The surface this binder covers has two neighbouring parts: a helical patch rich in aromatic side chains, and a recess where tyrosines and valines surround an aspartate. It belongs to an ethanolamine-phosphate cytidylyltransferase from Pseudomonadota. All the structures and binding outcomes here are computed, not measured.

The target sequence: MGEAEPAQPVWIYVDVVCDLFHHGHVEFFRRARALGDRLVVGLVSDADVASYKPPPILSFAERRAVLQSCRHVDRVLDTPAPLHCTRAFLDQIGAHYVCHGDDMSEEHLLFWYGDLARTGGLRKVPYTTTISSREIVSRVVQRYMAGTLREG

The starting design, a 74-residue minibinder: MDLSKMTEGELIAELRRAAERLDRDAVYAVADELRRRNPEMMEGFKGAELLKRRSATDDDLRELAAFLKIPKDV

Backbone model:
């Protein structure tokens, strides 16, 4: 019998911006965690987000506090997620796999995840949602422009 | 602009902006600095050799800018 009993839980890592928390984030975390036993989350810093979009609406500390209360998140890193997730980094934090949504091309996965993408250290889950941080902002702006936004 | 003091994220943002404005000197300088810090990342897309050999066309730069706009975002 070649099957071995695992001695420790399997940890899945995700790196996220996770601004304006919504149910799409919850479902993503649930699916990522289900790839193993535990989920550890790293938050991308405002400085690193600047490479590809405007900064988050919520501060790093505010986003971290929300994630620390999420049912599907077992640990939130104290420090910002590294821009590039390597095998060495996963080993440092005690994680076995990194997980990403399934909407990124292989070339982009190689750009952001390198050797992990090539060697089976990266796992994918569906990420499809009817809500986004941009949609939430759009609704707020629309209500403000229409004079119907509550101010308290 | 002192590239040695910029974070990787700031360098990636500058690479995208330099490519958008077709500023080859800036693109190559930033790409060289990113390659020095993280060669695996710079080898992760097909444009990397063009940046290393300094042979990118305007269309290559536009394609690079578009590539760098895809957010790492959840």
């Amino acid at each position: 019998m070649g099957e071995a009993e695992p001695a420790q839980p399997v940890w899945i890592y995700v790196d996220v911006v996770c601004d304006l928390f919504h149910h799409g984030h919850v479902e993503f975390f649930r699916r990522a965690r289900a790839l193993g036993d535990r989920l550890v989350v790293g938050l991308v810093s405002d400085a690193d987000v600047a490479s590809y979009k405007p900064p988050p609406i919520l501060s790093f500390a505010e986003r971290r506090a929300v994630l620390q209360s999420c049912r599907h998140v077992d640990r939130v890193l104290d420090t910002p997620a590294p821009l590039h997730c390597t095998r060495a980094f996963l080993d440092q934090i005690g994680a076995h796999y990194v997980c990403h949504g399934d909407d990124m091309s292989e070339e982009h996965l190689l750009f952001w995840y390198g050797d992990l993408a090539r060697t089976g250290g990266l796992r994918k889950v569906p990420y499809t949602t009817t809500i986004s941080s941009r949609e939430i902002v759009s609704r707020v702006v629309q209500r403000y422009m229409a004079g119907t936004l509550r101010e308290g | 602009m002192d590239l040695s003091k910029m974070t990787e994220g700031e360098l990636i943002a500058e690479l995208r902006r330099a490519a958008e404005r077709l500023d080859r000197d800036a693109v190559y300088a930033v790409a060289d600095e990113l390659r020095r810090r993280n060669p695996e990342m710079m080898e992760g897309f097909k444009g990397a050799e063009l940046l290393k050999r300094r042979s990118a066309t305007d269309d290559d730069l536009r394609e690079l800018a578009a590539f760098l706009k895809i957010p790492k975002d959840v």

The binder rests its helices against the target's Ser51, His108, Phe111 and Trp112, and its C-terminal tail reaches toward the target's Asp15. Each step mutates the reference, meaning the best binder so far.

Binder Ala13, in the first helix, rests against target Ser51. If A13G removed its methyl group, would binding suffer? No, it is predicted to hold steady. Glycine only grazes Ser51, and binder Ile12 and Asp73 each lose a contact. The methyl seems dispensable, but a tie leaves the reference unchanged.

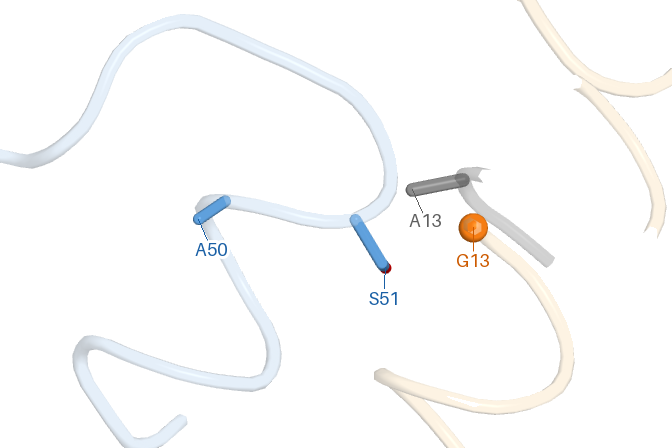
A13G beside target Ala50 and Ser51, with the old side chain in gray, the new residue in orange and the target's residues in blue. The close-ups each come from a single predicted structure, whose polar contacts are dashed; the discussion ignores those that don't recur across predictions.

Binder Arg16 hydrogen-bonds to the backbone of target Ser51. Does the R16Q variant bind more tightly than the reference? No, about as tightly in the model. The shorter glutamine finds no steady partner, while the backbone of binder Gly9 gains a hydrogen bond to target Asp48, which may offset the loss.

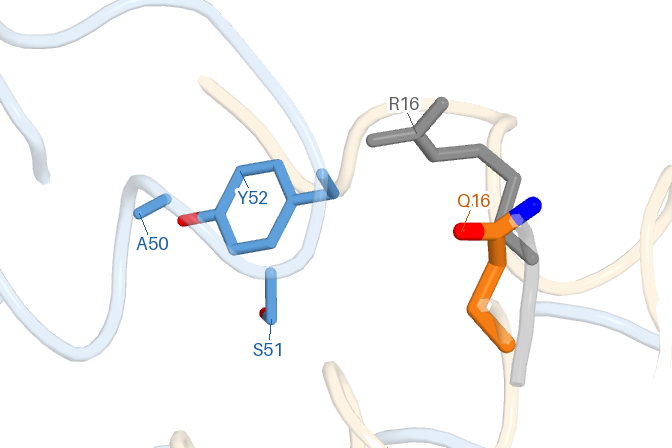
R16Q with target Ala50, Ser51 and Tyr52.

In the tail, Asp73 forms a salt bridge with target Lys53. Does lengthening it with D73E raise binding? It doesn't; predicted binding is flat. Glutamate gives up the bridge and lies against target Val16, Phe28 and Tyr127, apparently an even trade of charge pairing for packing.

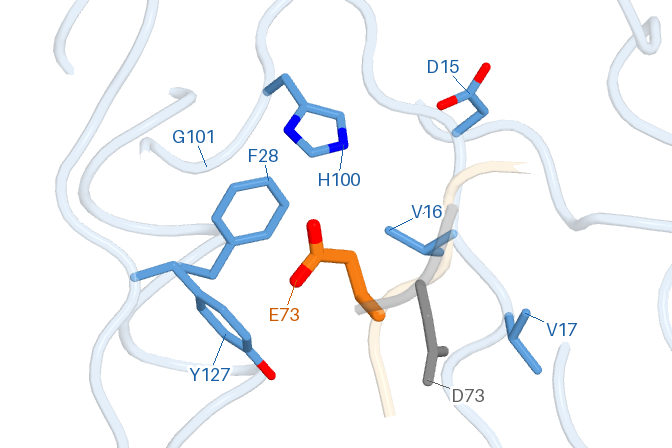
D73E among target residues including Asp15, Val16, Phe28 and Tyr127.

R16N replaces the binder arginine that reaches target Ser51's backbone with a much shorter amide. Does it disrupt association? No, the computed association is unaffected. Asparagine merely brushes target Ser51 and Tyr52. With two replacements tolerated, the arginine's hydrogen bond looks optional.

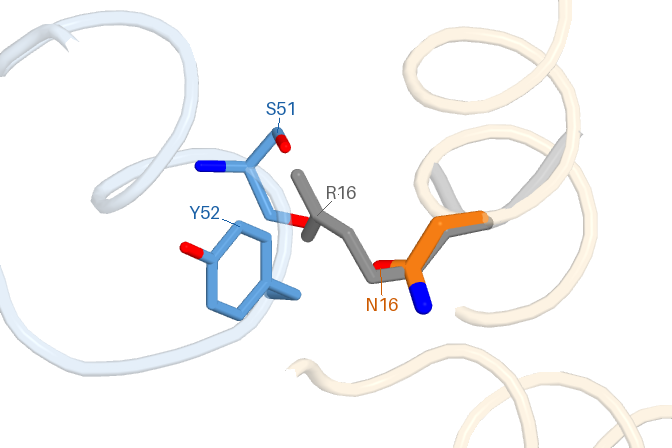
R16N near target Ser51 and Tyr52, with the old binder laid onto the new pose.

Binder Ile70, near the base of the tail, leans on target His108. Would binding suffer if I70V trimmed it by one carbon? No, predicted binding actually improves, and I70V joins the reference. Valine keeps the His108 contact, while binder Ile12 loses touch with target Phe111. The contacts don't explain the gain; perhaps the smaller side chain lets the tail settle more easily.

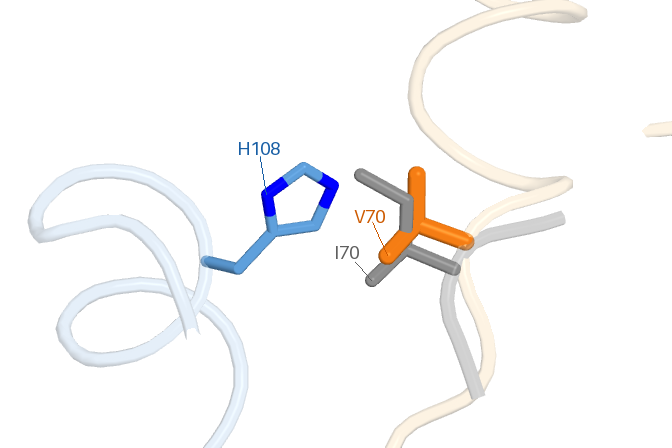
I70V next to target His108.

Binder Lys46 sits in a loop and now only skims target Glu107. Does K46L give a tighter binder than the reference? No, the prediction is about level, so lysine stays. Leucine lies against Glu107 and hydrogen-bonds to it through the backbone, but a greasy side chain probably has little to gain beside a carboxylate.

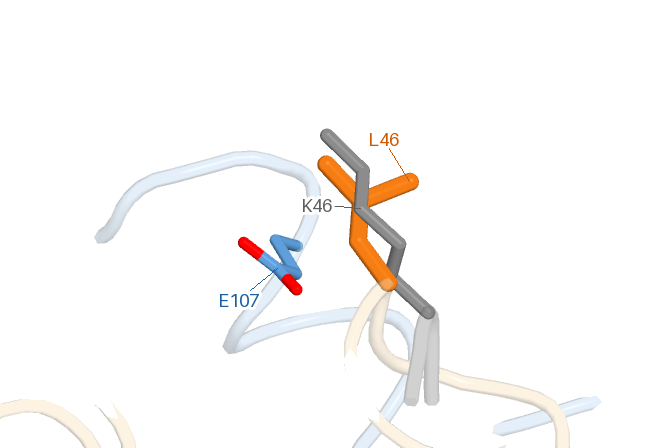
K46L next to target Glu107.

Ala48, in the binder's fourth helix, has no steady contact with the target. Does A48H raise binding? It does in the model, and it is carried forward. Histidine makes no steady contact either. Nearby, binder Lys46 gains a salt bridge with target Glu107 and binder Phe45 leaves target Phe111, so the benefit may come indirectly, through an adjustment of that loop.

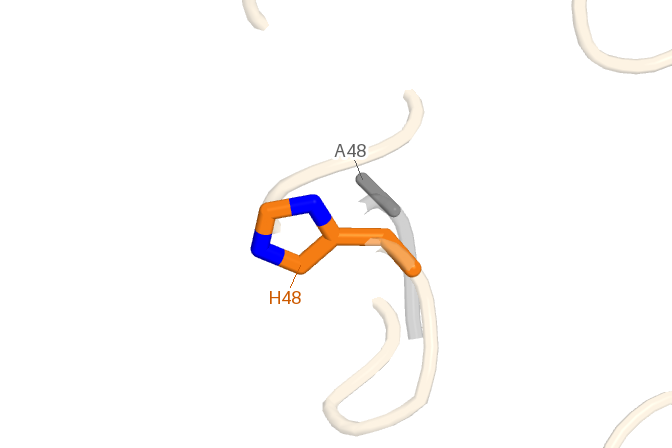
A48H, with no target residue close enough to be drawn.

Binder Asp73 now touches target Val17, hydrogen-bonds to Tyr52 and pairs with Lys53. Does removing its charge with D73N disrupt association? No, the modelled association is unaffected. Asparagine hydrogen-bonds to target Asp15 and Tyr52, touches Val16 and holds Lys53 through its own backbone. Salt bridges vanish here and at binder Lys46, possibly cancelling those gains. The reference keeps aspartate.

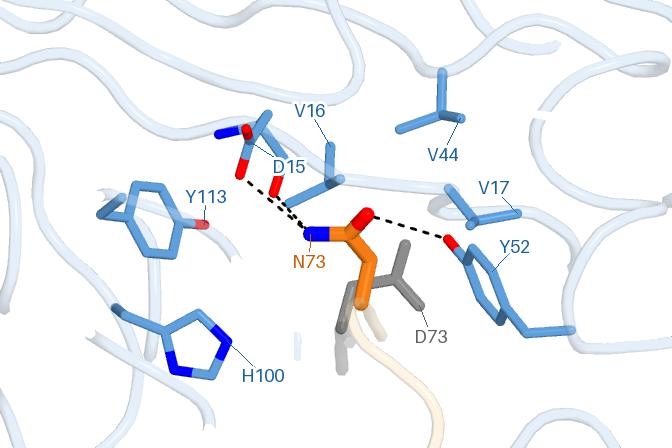
D73N among target residues including Asp15, Val16, Val17 and Tyr52.

Binder Val70 sits against target His108. If V70Y put an aromatic ring there, would binding suffer? Yes, predicted binding falls sharply. Tyrosine leaves His108 and makes only glancing contact with target Tyr52 and Trp112, while binder Lys72 loses its packing against target Tyr52 and Tyr113. The ring is probably too bulky to fit without disturbing the tail.

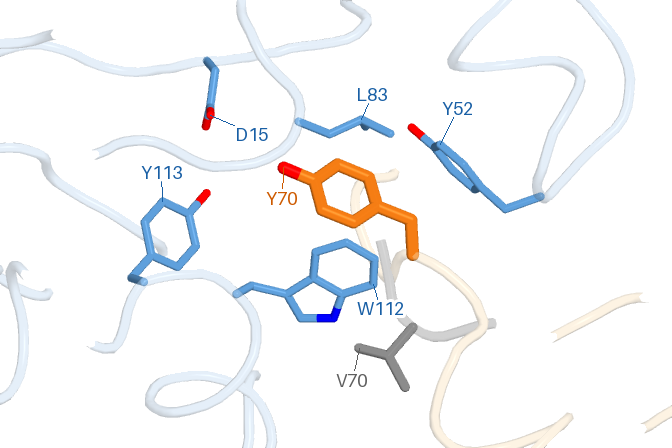
V70Y near target Tyr52, Trp112 and Tyr113, with the old binder laid onto the new pose.

At the binder's tip, Val74 touches target Tyr127. Does the V74I variant bind more tightly than the reference? No, it is expected to bind about as tightly, and valine stays. Isoleucine adds packing with target His25 and Phe28, plus backbone hydrogen bonds to Val17 and Cys18. Binder Asp73, however, ends up near the like charge of target Asp15, which may erase the benefit.

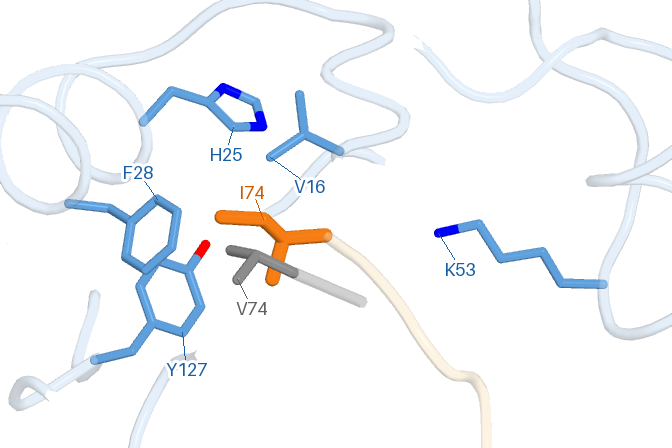
V74I with target Val16, His25, Phe28, Lys53 and Tyr127.

Phe67, in the binder's fifth helix, nestles against target Glu107, His108 and Phe111. Binder Lys72 forms a salt bridge with target Asp15 and lies among Tyr52, Leu83, Trp112 and Tyr113. Do F67Y and K72N together raise binding? They don't; they greatly lower it in the prediction. The binder can no longer be placed with confidence, so there are no new contacts to read, and the blame cannot be divided between the mutations.

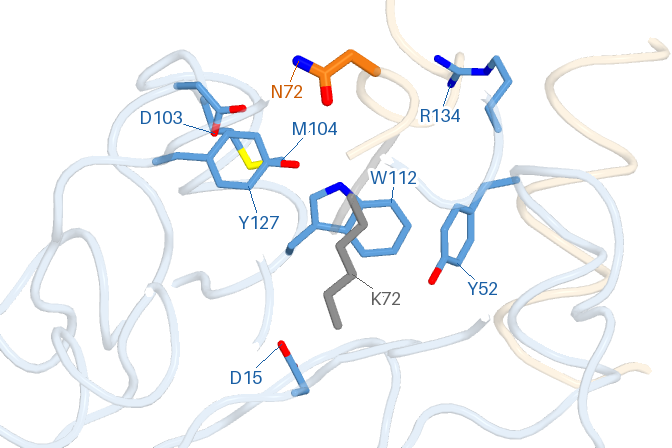
K72N near target Asp15, Tyr52 and Trp112, with the variant laid onto the earlier design's pose.

F67T alone exchanges the ring lying against target Glu107, His108 and Phe111 for a small polar side chain. Does it disrupt association? Yes, the predicted disruption is severe, and again no reliable arrangement emerges. Threonine presumably cannot cover the same surface, and its branching near the backbone is a poor match for a helix.

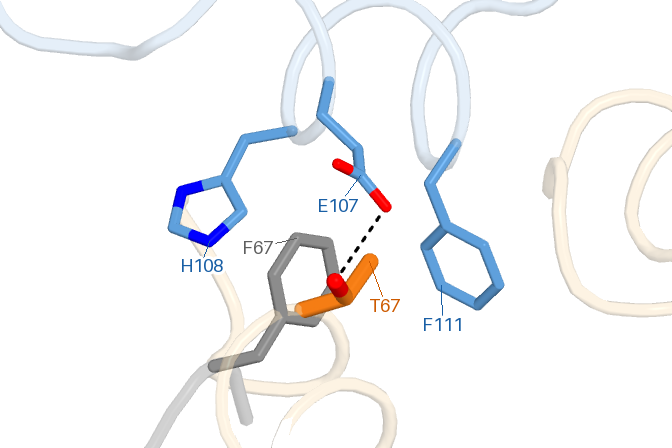
F67T with target Glu107, His108 and Phe111.

V70I would restore the original isoleucine where valine touches target His108. Would binding suffer? Yes, by a wide margin in the model. Isoleucine still reaches His108, but binder Lys72 slips off target Tyr52, as it did with V70Y. Extra bulk may unsettle the tail, though the contacts hardly account for so large a loss from one carbon.

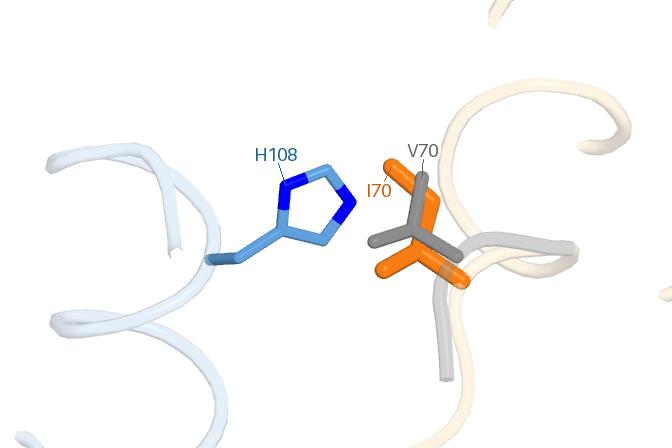
V70I next to target His108.

Gly9, in the binder's first helix, lies just within reach of target Asp48, Ser51 and Leu83. Does G9N bind more tightly than the reference? No, its predicted binding is far weaker. Asparagine meets Leu83, but the whole binder shifts, pulling its Val70 off target His108 and its Lys72 off target Tyr52. There may be too little room here for this side chain.

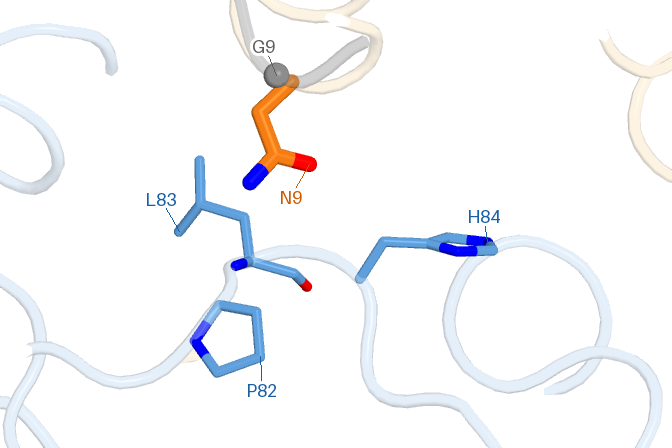
G9N near target Pro82, Leu83 and His84, with the old binder laid onto the new pose.

F67L removes the ring that contacts target Glu107, His108 and Phe111 while keeping the position hydrophobic. Does it raise binding? It doesn't; computed binding drops steeply. Leucine retains Glu107 and His108 and adds a backbone hydrogen bond to target Trp112, but it misses Phe111, and the binder moves. This patch seems to need phenylalanine's size and flat shape as well as its greasiness.

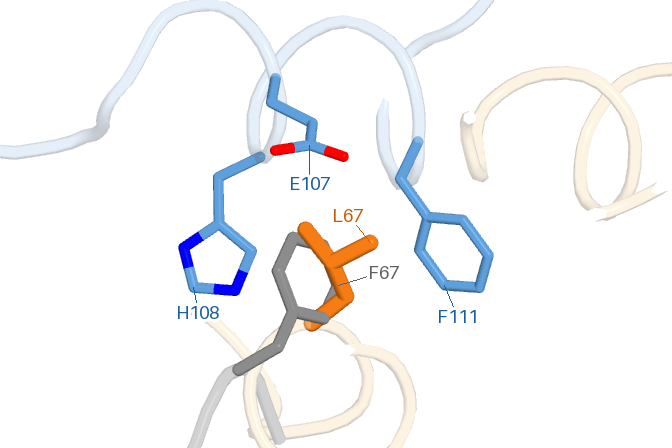
F67L with target Glu107, His108 and Phe111.

Gly44, in the binder's third helix, grazes target Glu107, Leu110 and Phe111, while binder Asp73 engages target Val17, Tyr52 and Lys53. Does combining G44S with D73N disrupt association? No, association is predicted to strengthen, and both mutations enter the reference. Serine rests on Leu110 and hydrogen-bonds to Phe111's backbone. Asparagine hydrogen-bonds to target Asp15, Tyr52 and Tyr113, its amide able to donate where a carboxylate cannot. Since D73N alone was neutral on the same reference, the gain appears to need the serine, either by itself or in partnership.

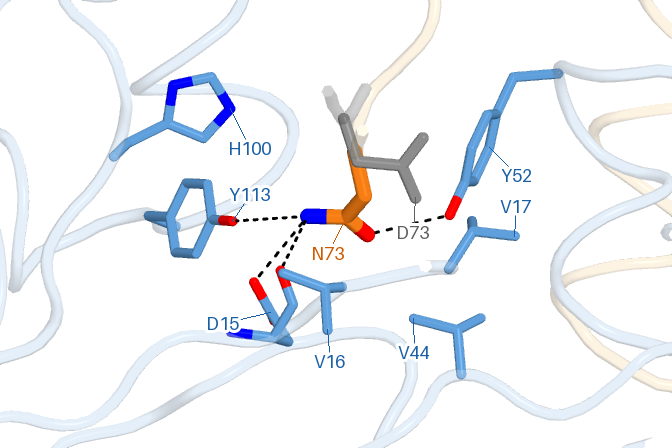
D73N within the double mutant, near target Asp15, Val16, Tyr52 and Tyr113.

Also in the third helix, Glu40 forms a salt bridge with target Arg118 and hydrogen-bonds to the backbone of Asp115, close to that residue's negative charge. If E40D shortened it, would binding suffer? No, it holds steady in the model, and glutamate stays. Aspartate scarcely reaches Arg118, so attraction and repulsion are probably lost together.

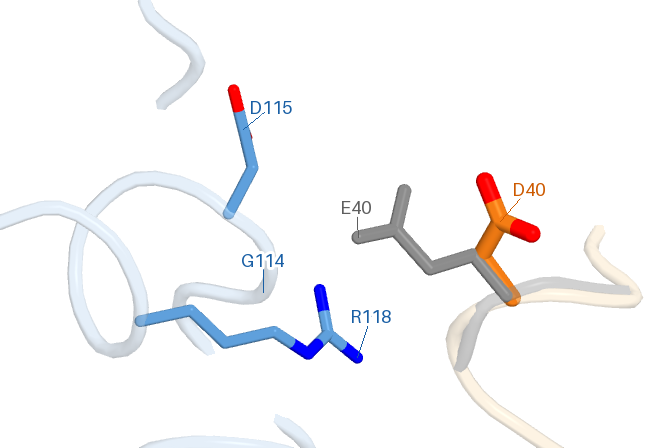
E40D with target Gly114, Asp115 and Arg118.

Binder Lys72 runs past target Tyr52, Trp112 and Tyr113, pairing with Asp15 and hydrogen-bonding to Leu83's backbone. Does the K72Y variant bind more tightly than the reference? No, it is predicted to bind much less tightly. Tyrosine presses against target Asp15, Val44 and Tyr52, but the salt bridge and hydrogen bonds are gone. Packing apparently cannot replace them.

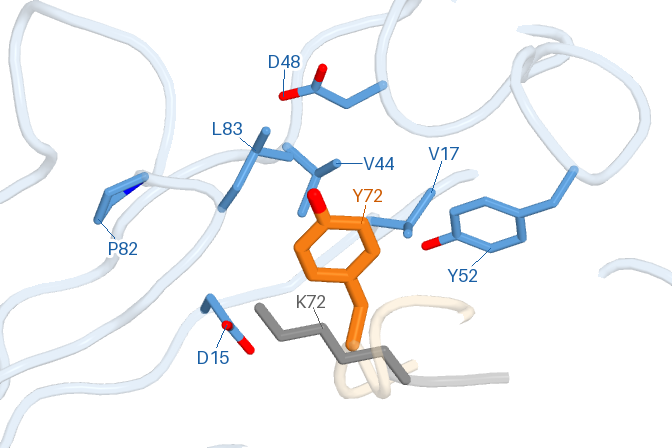
K72Y among target residues including Asp15, Val44, Tyr52 and Leu83.

K72Q swaps that same partner of target Asp15 for a flexible, polar, uncharged side chain. Does it raise binding? It doesn't; modelled binding is far lower. Glutamine touches target Val17 and hydrogen-bonds to Tyr52, but it does not engage Asp15, and the binder shifts. Together with the tyrosine result, this suggests that the recess needs a positive charge on a long, slender side chain.

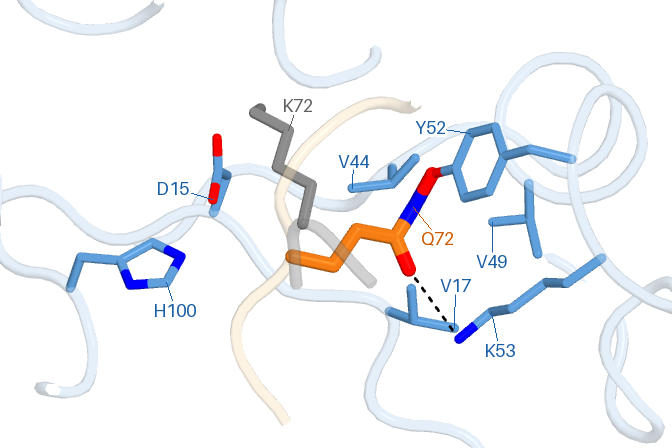
K72Q among target residues including Asp15, Val17 and Tyr52.

The best design overall carries G44S, A48H, I70V and D73N. It is predicted to bind far better than the starting design, and its interface is modelled with confidence.

Its sequence: MDLSKMTEGELIAELRRAAERLDRDAVYAVADELRRRNPEMMESFKGHELLKRRSATDDDLRELAAFLKVPKNV

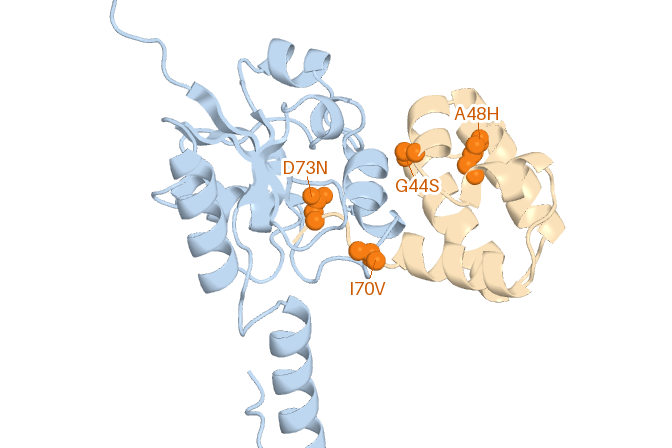
The final complex, with the target in pale blue, the binder in pale orange and the side chains that differ from the start as orange spheres.

For this target, the predictions favor a binder with two anchors: phenylalanine at 67, against target His108 and Phe111, and lysine at 72, reaching past aromatic rings to target Asp15. Between them, binder position 70 does best with a compact valine, and in the first helix glycine is preferred to asparagine at 9. Serine at 44 paired with asparagine at 73 supplies hydrogen bonds to both parts of the surface, while histidine at 48 helps without any steady target contact.

Binder positions 13, 16, 40, 46 and 74 tolerate the mutations tried, and extra contacts there bring no predicted gain. The changes to avoid, by these predictions, are removing the ring at 67, replacing the lysine at 72 with a neutral residue, and adding bulk at 9 or 70.